User: How does a small helical binder grip a site where greasy side chains lie among lysines and arginines? The target is a Bacillota protein with a ribosomal protein eL8/eL30/eS12/Gadd45 domain.

Target sequence: MREKALNLLGLMRKANALRIGEEETGAAVREHEAKLVLLASDASPNARKRASGYMYGSKAPLITVPFTKEEISEHVGKPGCSMAAVCDIGFADALMQRLCDISPQEYDEAAQIIQRRAQESKKRKDDVRQKNKSTGKRRTNA

Starting minibinder: MSIEEKIEELEELLAALKNIFVAQYYELDDFFDEAVEMGIITSEEASELLEEEMDKILPLIKKVEKKLKKLRAKAQ

A model of the two together, with the target as the first chain:
Amino acid sequence: MREKALNLLGLMRKANALRIGEEETGAAVREHEAKLVLLASDASPNARKRASGYMYGSKAPLITVPFTKEEISEHVGKPGCSMAAVCDIGFADALMQRLCDISPQEYDEAAQIIQRRAQESKKRKDDVRQKNKSTGKRRTNA
Amino acid sequence: MSIEEKIEELEELLAALKNIFVAQYYELDDFFDEAVEMGIITSEEASELLEEEMDKILPLIKKVEKKLKKLRAKAQ
């Protein structure tokens, strides 16, 4: 169970859906790219404060994962991973499901928020596609 | 086609590739979970197989990202 979540972090990094470190995490939140922000289980109190500060005004959840900086670093191939931003809602949903497999009570609230946002994103695309089908006859973009 | 139009097409392709990547992760994860539960493979084998399959999509994603980086620099 733990290994699935850690391996998923590695896949996210390979797919460029994970921005790692304080500067990258803060930038991702300011740019409205962060869908979920992660803190390592052994993140320092100062790192936790900085992450909380980045989240001011953001709708993205901030969670603490049950993995140390070292465990994260080993799977993503980068040292010193006290925090990271997940920048794809589909990956965020997948990660939250893996975390709920480990500790459902701790992660359920954030997982429900992320799942709804993933479904809303998908539904919005479907609605646009349906509208485009019914209005495809009026393709007059000048 | 303008550089801006090419960038937009590649951005759409990249988004679609990432959606496919996530969808394939869910499909394979469910499939390998069932195989483990049936005793066909171990959990360690499932993790290795899943990573191997997911790695097959990554080169295309990386290739599209590389082309985007070059085009964005050129459009500057």

Expert: It has to cover the nonpolar surface while accommodating the charges around it. All structures and outcomes here are a structural model's predictions, plausible but untested by experiment.

User: What happens to the binder with histidine in place of Glu51, leucine in place of Met54 and isoleucine in place of Glu65?

Expert: No real difference is expected, so the parent sequence, the best so far, stays. His51 trades a salt bridge to target Lys14 for packing on target Asn7 and Leu11. Leu54 still touches Leu11, while Ile65 rests against target Asn16 without the old hydrogen bond. Gains and losses may cancel.

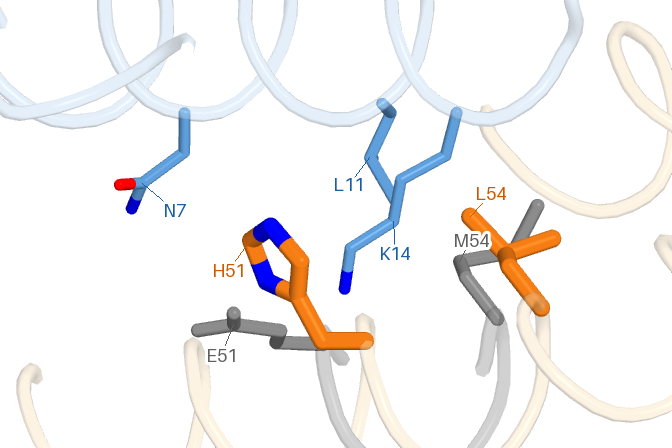
His51 and Leu54 near target Asn7, Leu11 and Lys14, with old side chains gray, new ones orange and target residues blue. Here and below, any dashes link polar atoms that lie close in one sampled model; the description keeps to bonds found in a majority of the models.

User: And alanine in place of Ser47, with lysines in place of Glu48 and Glu65?

Expert: This mutant is expected to hurt, and has no reliable pose. Of the old residues, only Glu65 held a firm contact, with target Asn16. Swapping two acids for bases may suit this positively charged site poorly.

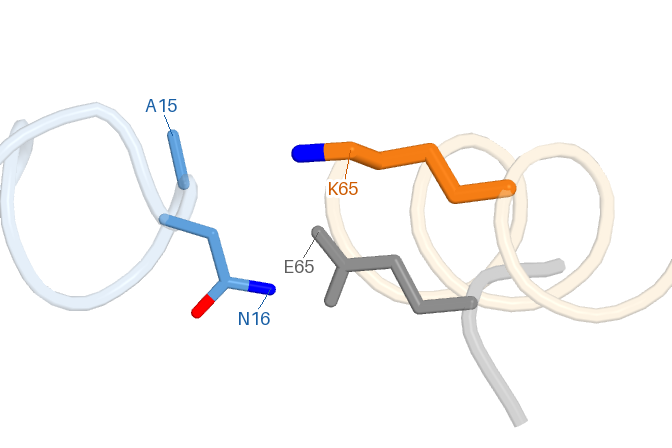
Lysine in place of Glu65, with target Ala15 and Asn16.

User: Glutamate in place of Asp29, lysine in place of Glu51 and glycine in place of Asp55?

Expert: These are expected to hurt badly, leaving the placement uncertain. Asp29 paired with target Lys4 and Arg98, and the other two acids with target Lys14. Removing both partners of Lys14 could be costly, and glycine may also loosen the helix.

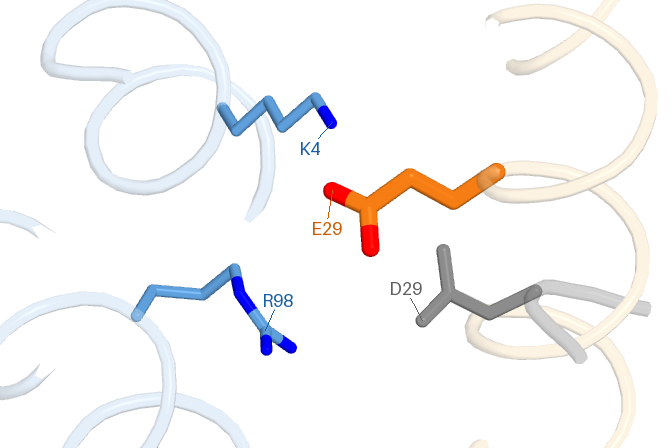
Glutamate in place of Asp29, with target Lys4 and Arg98.

User: What about alanine in place of Ser47, glutamate in place of Lys62 and lysine in place of Glu65?

Expert: The combination is expected to hurt. Lys62 hydrogen-bonded to the backbone of target Lys14, and Glu65 to target Asn16. Glutamate cannot donate that backbone bond, but without a dependable pose the cause stays open.

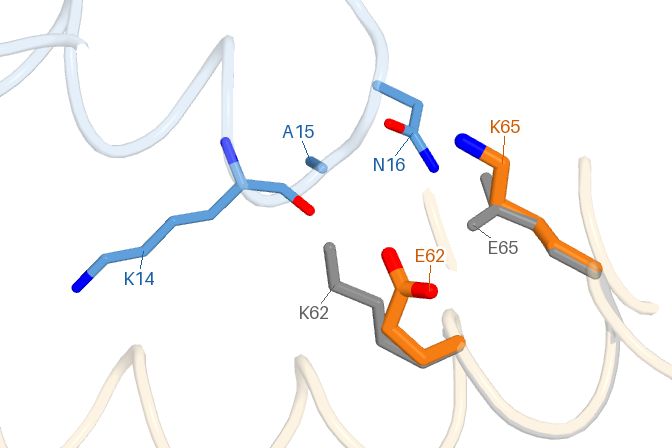
Glu62 and Lys65 laid onto the parent's pose, with target Lys14, Ala15 and Asn16.

User: Phenylalanine in place of Tyr26, and glutamate in place of Asp29?

Expert: Expect this pair to hurt, with no trustworthy pose. It removes the hydroxyl that bonded to target Asp93 and the backbone of target Ala94, and lengthens the acid serving target Lys4 and Arg98. Either could be responsible.

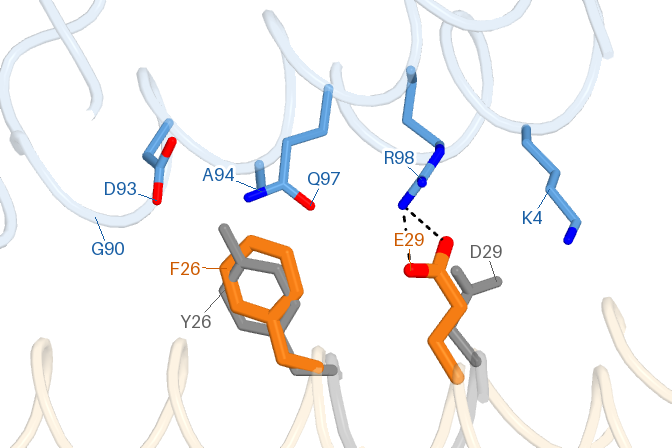
Phe26 and Glu29 with target Lys4, Asp93, Ala94 and Arg98.

User: Tyrosine in place of Lys18, valine in place of Asp33 and lysine in place of Glu65?

Expert: They are expected to hurt severely, and no clear pose emerges. Lys18 only grazed the target, whereas Asp33 formed a salt bridge with target Lys4 that valine cannot make. The three effects cannot be separated.

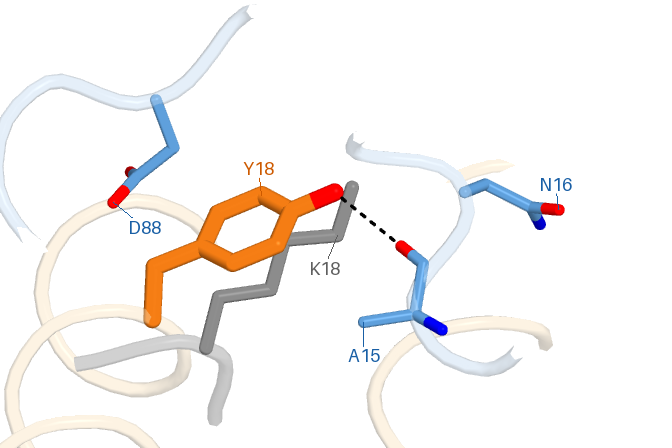
Tyrosine in place of Lys18, with target Ala15, Asn16 and Asp88.

User: Leucine in place of Val22?

Expert: That is expected to help, and it enters the parent sequence. Both residues sit in the first helix against target Gly90 and Phe91. Leucine probably fills the space beside the glycine better, and it favors a helix more than valine does.

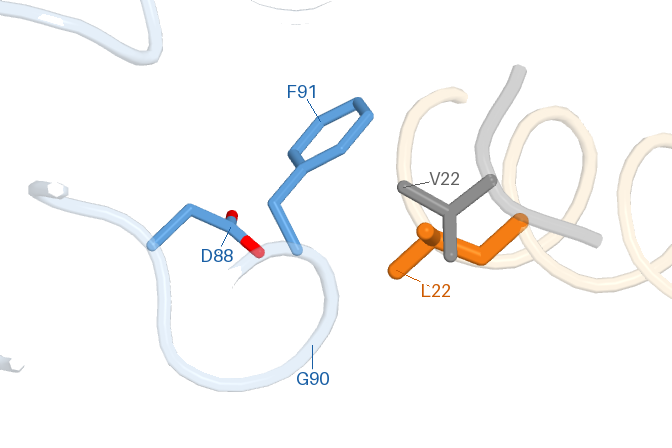
Leucine in place of Val22, with target Asp88, Gly90 and Phe91.

User: Leucine in place of Phe21, isoleucine in place of Glu51 and phenylalanine in place of Leu58?

Expert: Together they are expected to hurt. Leu21 still meets target Phe91, and Phe58 adds target Leu11 to its contacts, but Ile51 gives up the salt bridge to target Lys14. Histidine lost that bridge without a net cost, so altered nonpolar fit may matter too.

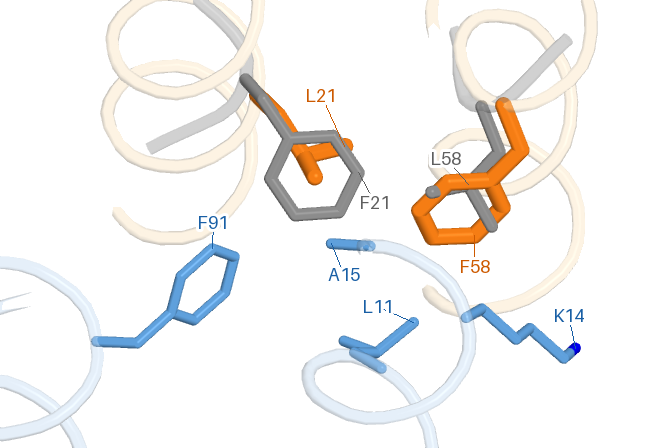
Leu21 and Phe58 with target Leu11, Lys14, Ala15 and Phe91.

User: Tyrosine in place of Glu65?

Expert: It is expected to make little difference and is not kept. Packing on target Asn16 replaces a hydrogen bond to it, and binder Lys62 loses its backbone bond. Those bonds appear replaceable.

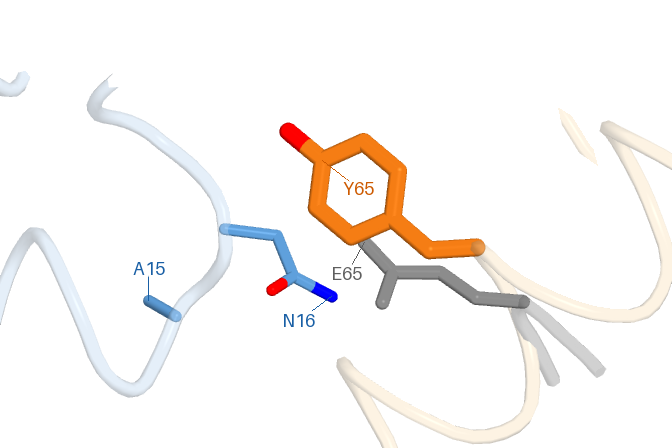
Tyrosine in place of Glu65, with target Ala15 and Asn16.

User: Aspartate in place of Glu12, glutamine in place of Ala16 and phenylalanine in place of Tyr26?

Expert: This set is expected to help, and all three carry forward. Positions 12 and 16 had little contact, but Asp12 now forms a salt bridge with target Arg129 and Gln16 lies against it. Phe26 loses a backbone hydrogen bond yet adds target Arg98 to its packing on Ala94 and Gln97. Its success in this company casts suspicion on Glu29 in the earlier pair.

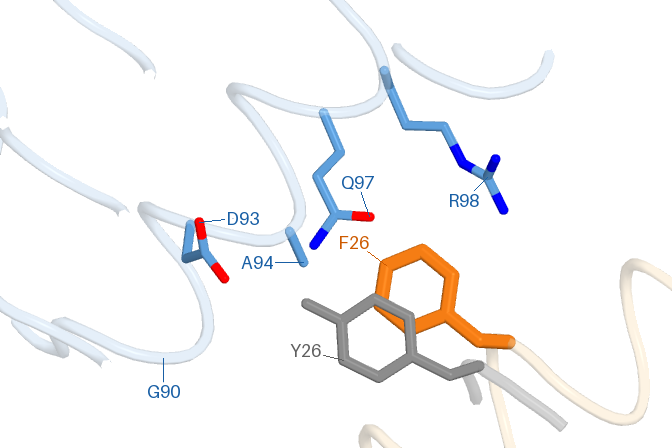
Phenylalanine in place of Tyr26, with target Ala94, Gln97 and Arg98.

User: Histidine in place of Glu9, methionine in place of Ala15 and glutamine in place of Phe26?

Expert: These changes are expected to hurt a great deal. His9 finds no steady partner, Met15 touches target Lys125 as alanine did, and Gln26 merely brushes target Ala94. The binder shifts, losing salt bridges to target Arg129 and Asp88. The missing ring may be what unseats it.

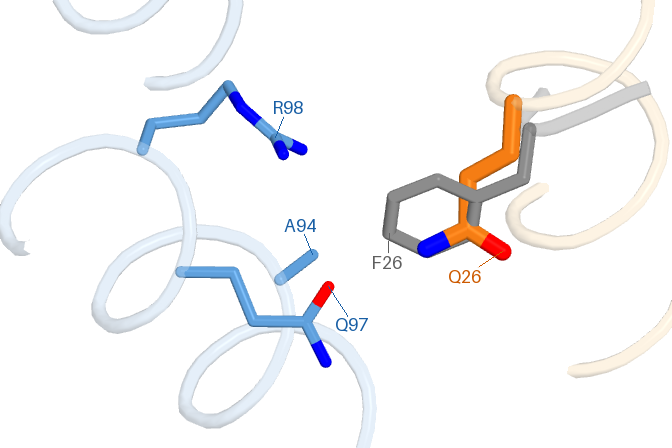
Glutamine in place of Phe26, with target Ala94, Gln97 and Arg98.

User: Histidine in place of Tyr25, leucine in place of Phe26 and serine in place of Lys62?

Expert: Here the mutant is expected to hurt sharply. Tyr25 lay against target Leu8, Leu11 and Arg98 and hydrogen-bonded to the arginine, while histidine keeps only Leu11. Leu26 retains just target Ala94, Ser62 loses contact, and the pose moves. The shorter side chains probably cannot span this surface.

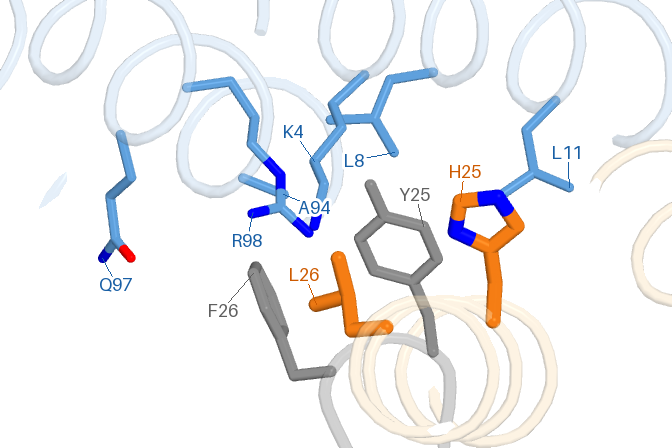
His25 and Leu26 with target Leu8, Leu11, Ala94, Gln97 and Arg98.

User: Tyrosine in place of Lys18, phenylalanine in place of Tyr25 and lysine in place of Glu65?

Expert: The trio is expected to hurt greatly. Tyr18 trades a salt bridge with target Asp88 for broad packing, and Lys65 bonds to the backbone of target Asn16. But Phe25 loses target Leu8 and Arg98, and the shifted binder lets go of target Lys125 and Arg129. The hydroxyl of Tyr25 may help set the pose.

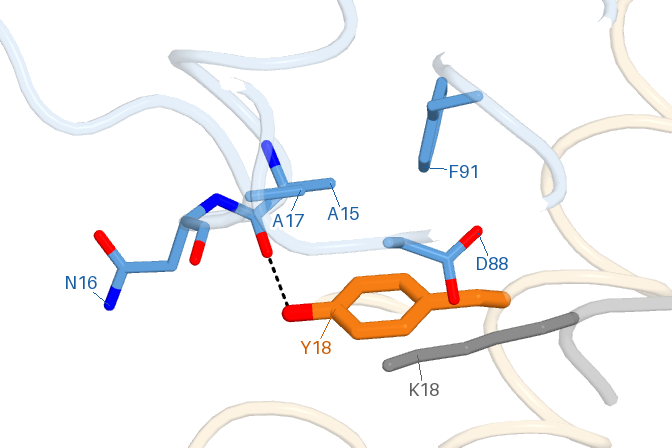
Tyrosine in place of Lys18, with target Ala15, Asn16, Ala17, Asp88 and Phe91.

User: Lysine in place of Gln16, valine in place of Phe26 and glutamate in place of Asp29?

Expert: Again, they are expected to hurt considerably. Lys16 leaves target Arg129, perhaps repelled, and Val26 scarcely reaches target Arg98. Glu29 keeps the salt bridge to Arg98 but loses the one to target Lys4, and the pose shifts.

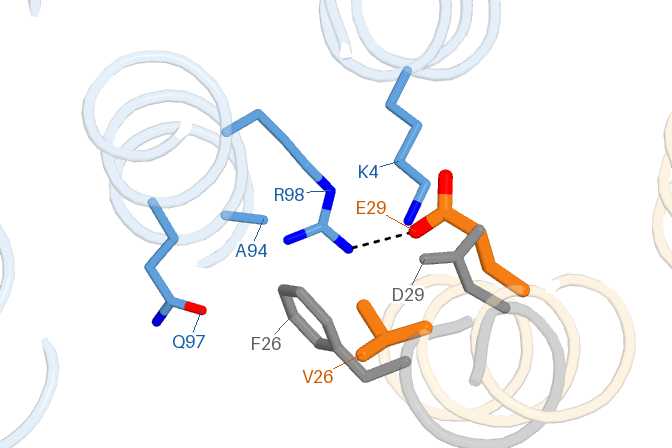
Val26 and Glu29 with target Lys4, Ala94, Gln97 and Arg98.

User: Alanine in place of Glu9, tryptophan in place of Tyr25 and arginine in place of Glu65?

Expert: This mutant is expected to hurt heavily and cannot be placed with confidence. Tryptophan may fit poorly where tyrosine met target Leu8, Leu11 and Arg98, though the added positive charge could also contribute.

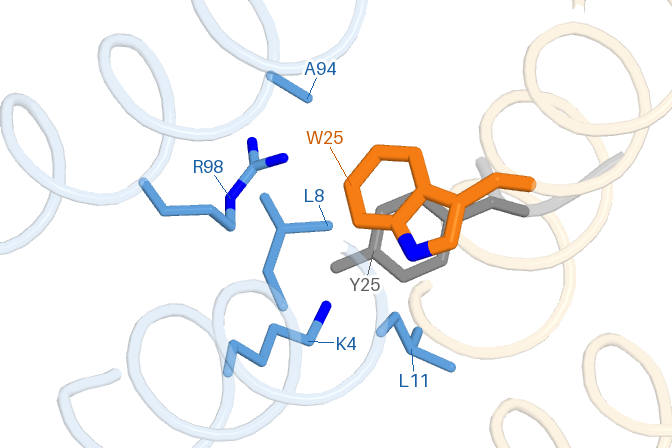
Tryptophan in place of Tyr25, with target Leu8, Leu11 and Arg98.

User: Aspartate in place of Ala15, proline in place of Ser47 and glutamine in place of Lys62?

Expert: All three join the parent sequence, since together they are expected to help. Where alanine only touched target Lys125, Asp15 forms salt bridges with both it and target Arg129, a plausible source of the gain. Pro47 remains peripheral, and Gln62 preserves the bond to the backbone of target Lys14.

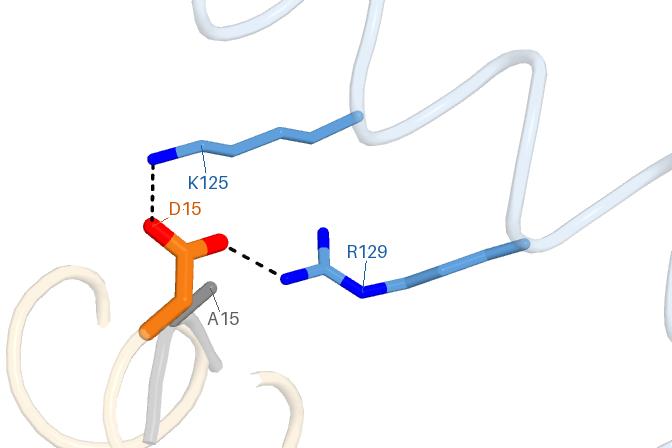
Aspartate in place of Ala15, with target Lys125 and Arg129.

User: Tyrosines in place of Lys18 and Glu65?

Expert: The pair is expected to help, and both are kept. Tyr18 gives up the salt bridge to target Asp88 but lies against target Ala15, Asp88 and Phe91, and bonds to that alanine's backbone. Tyr65 touches target Asn16 without glutamate's hydrogen bond. It was neutral alone in an earlier parent, so Tyr18 probably contributes, and its previous setbacks may reflect the accompanying changes.

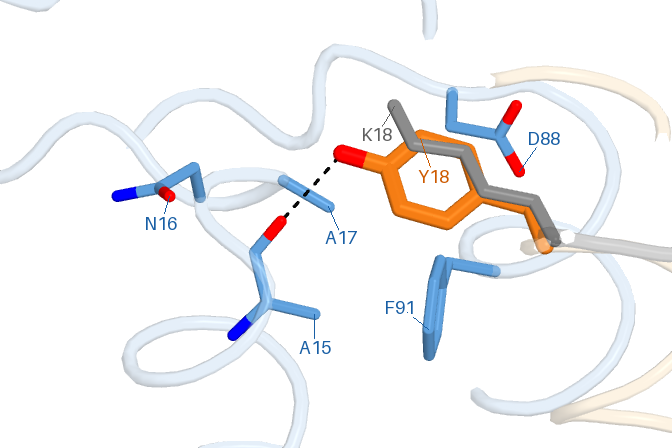
Tyrosine in place of Lys18, with target Ala15, Asn16, Ala17, Asp88 and Phe91.

User: Which design comes out best?

Expert: This last one, which is predicted to be far better than the start and has a confidently modelled interface.

Final sequence: MSIEEKIEELEDLLDQLYNIFLAQYFELDDFFDEAVEMGIITSEEAPELLEEEMDKILPLIQKVYKKLKKLRAKAQ

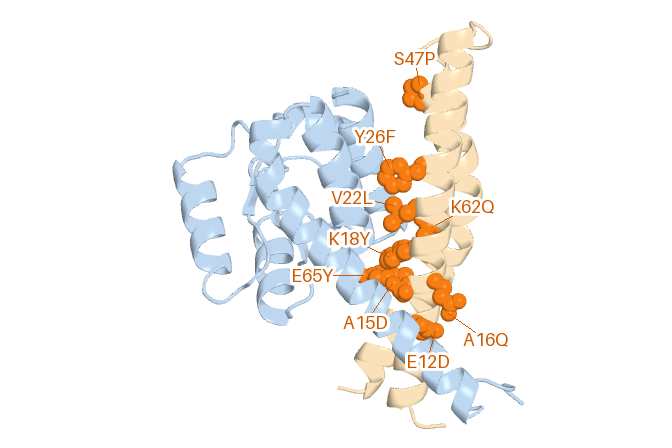
The final complex, target pale blue and binder pale orange, with side chains that differ from the start as orange spheres.

User: So what does this target want?

Expert: The predictions favor a nonpolar center on the binder's first helix: Tyr18, Phe21 and Leu22 around target Phe91, Tyr25 across target Leu8, Leu11 and Arg98, and an aromatic ring at 26 on target Ala94 and Gln97. From the second helix, Met54, Leu58 and Ile61 cover target Leu11 and Ala15.

They also favor acids around the rim: Asp12 for target Arg129, Asp15 for Lys125 and Arg129, Asp29 for Lys4 and Arg98, Asp33 for Lys4, and Glu51 and Asp55 for Lys14. Neutral glutamine suits positions 16 and 62.

They argue against replacing Tyr25, losing the ring at 26, lengthening Asp29 or putting a positive charge at 65, although each of those changes appears only alongside others.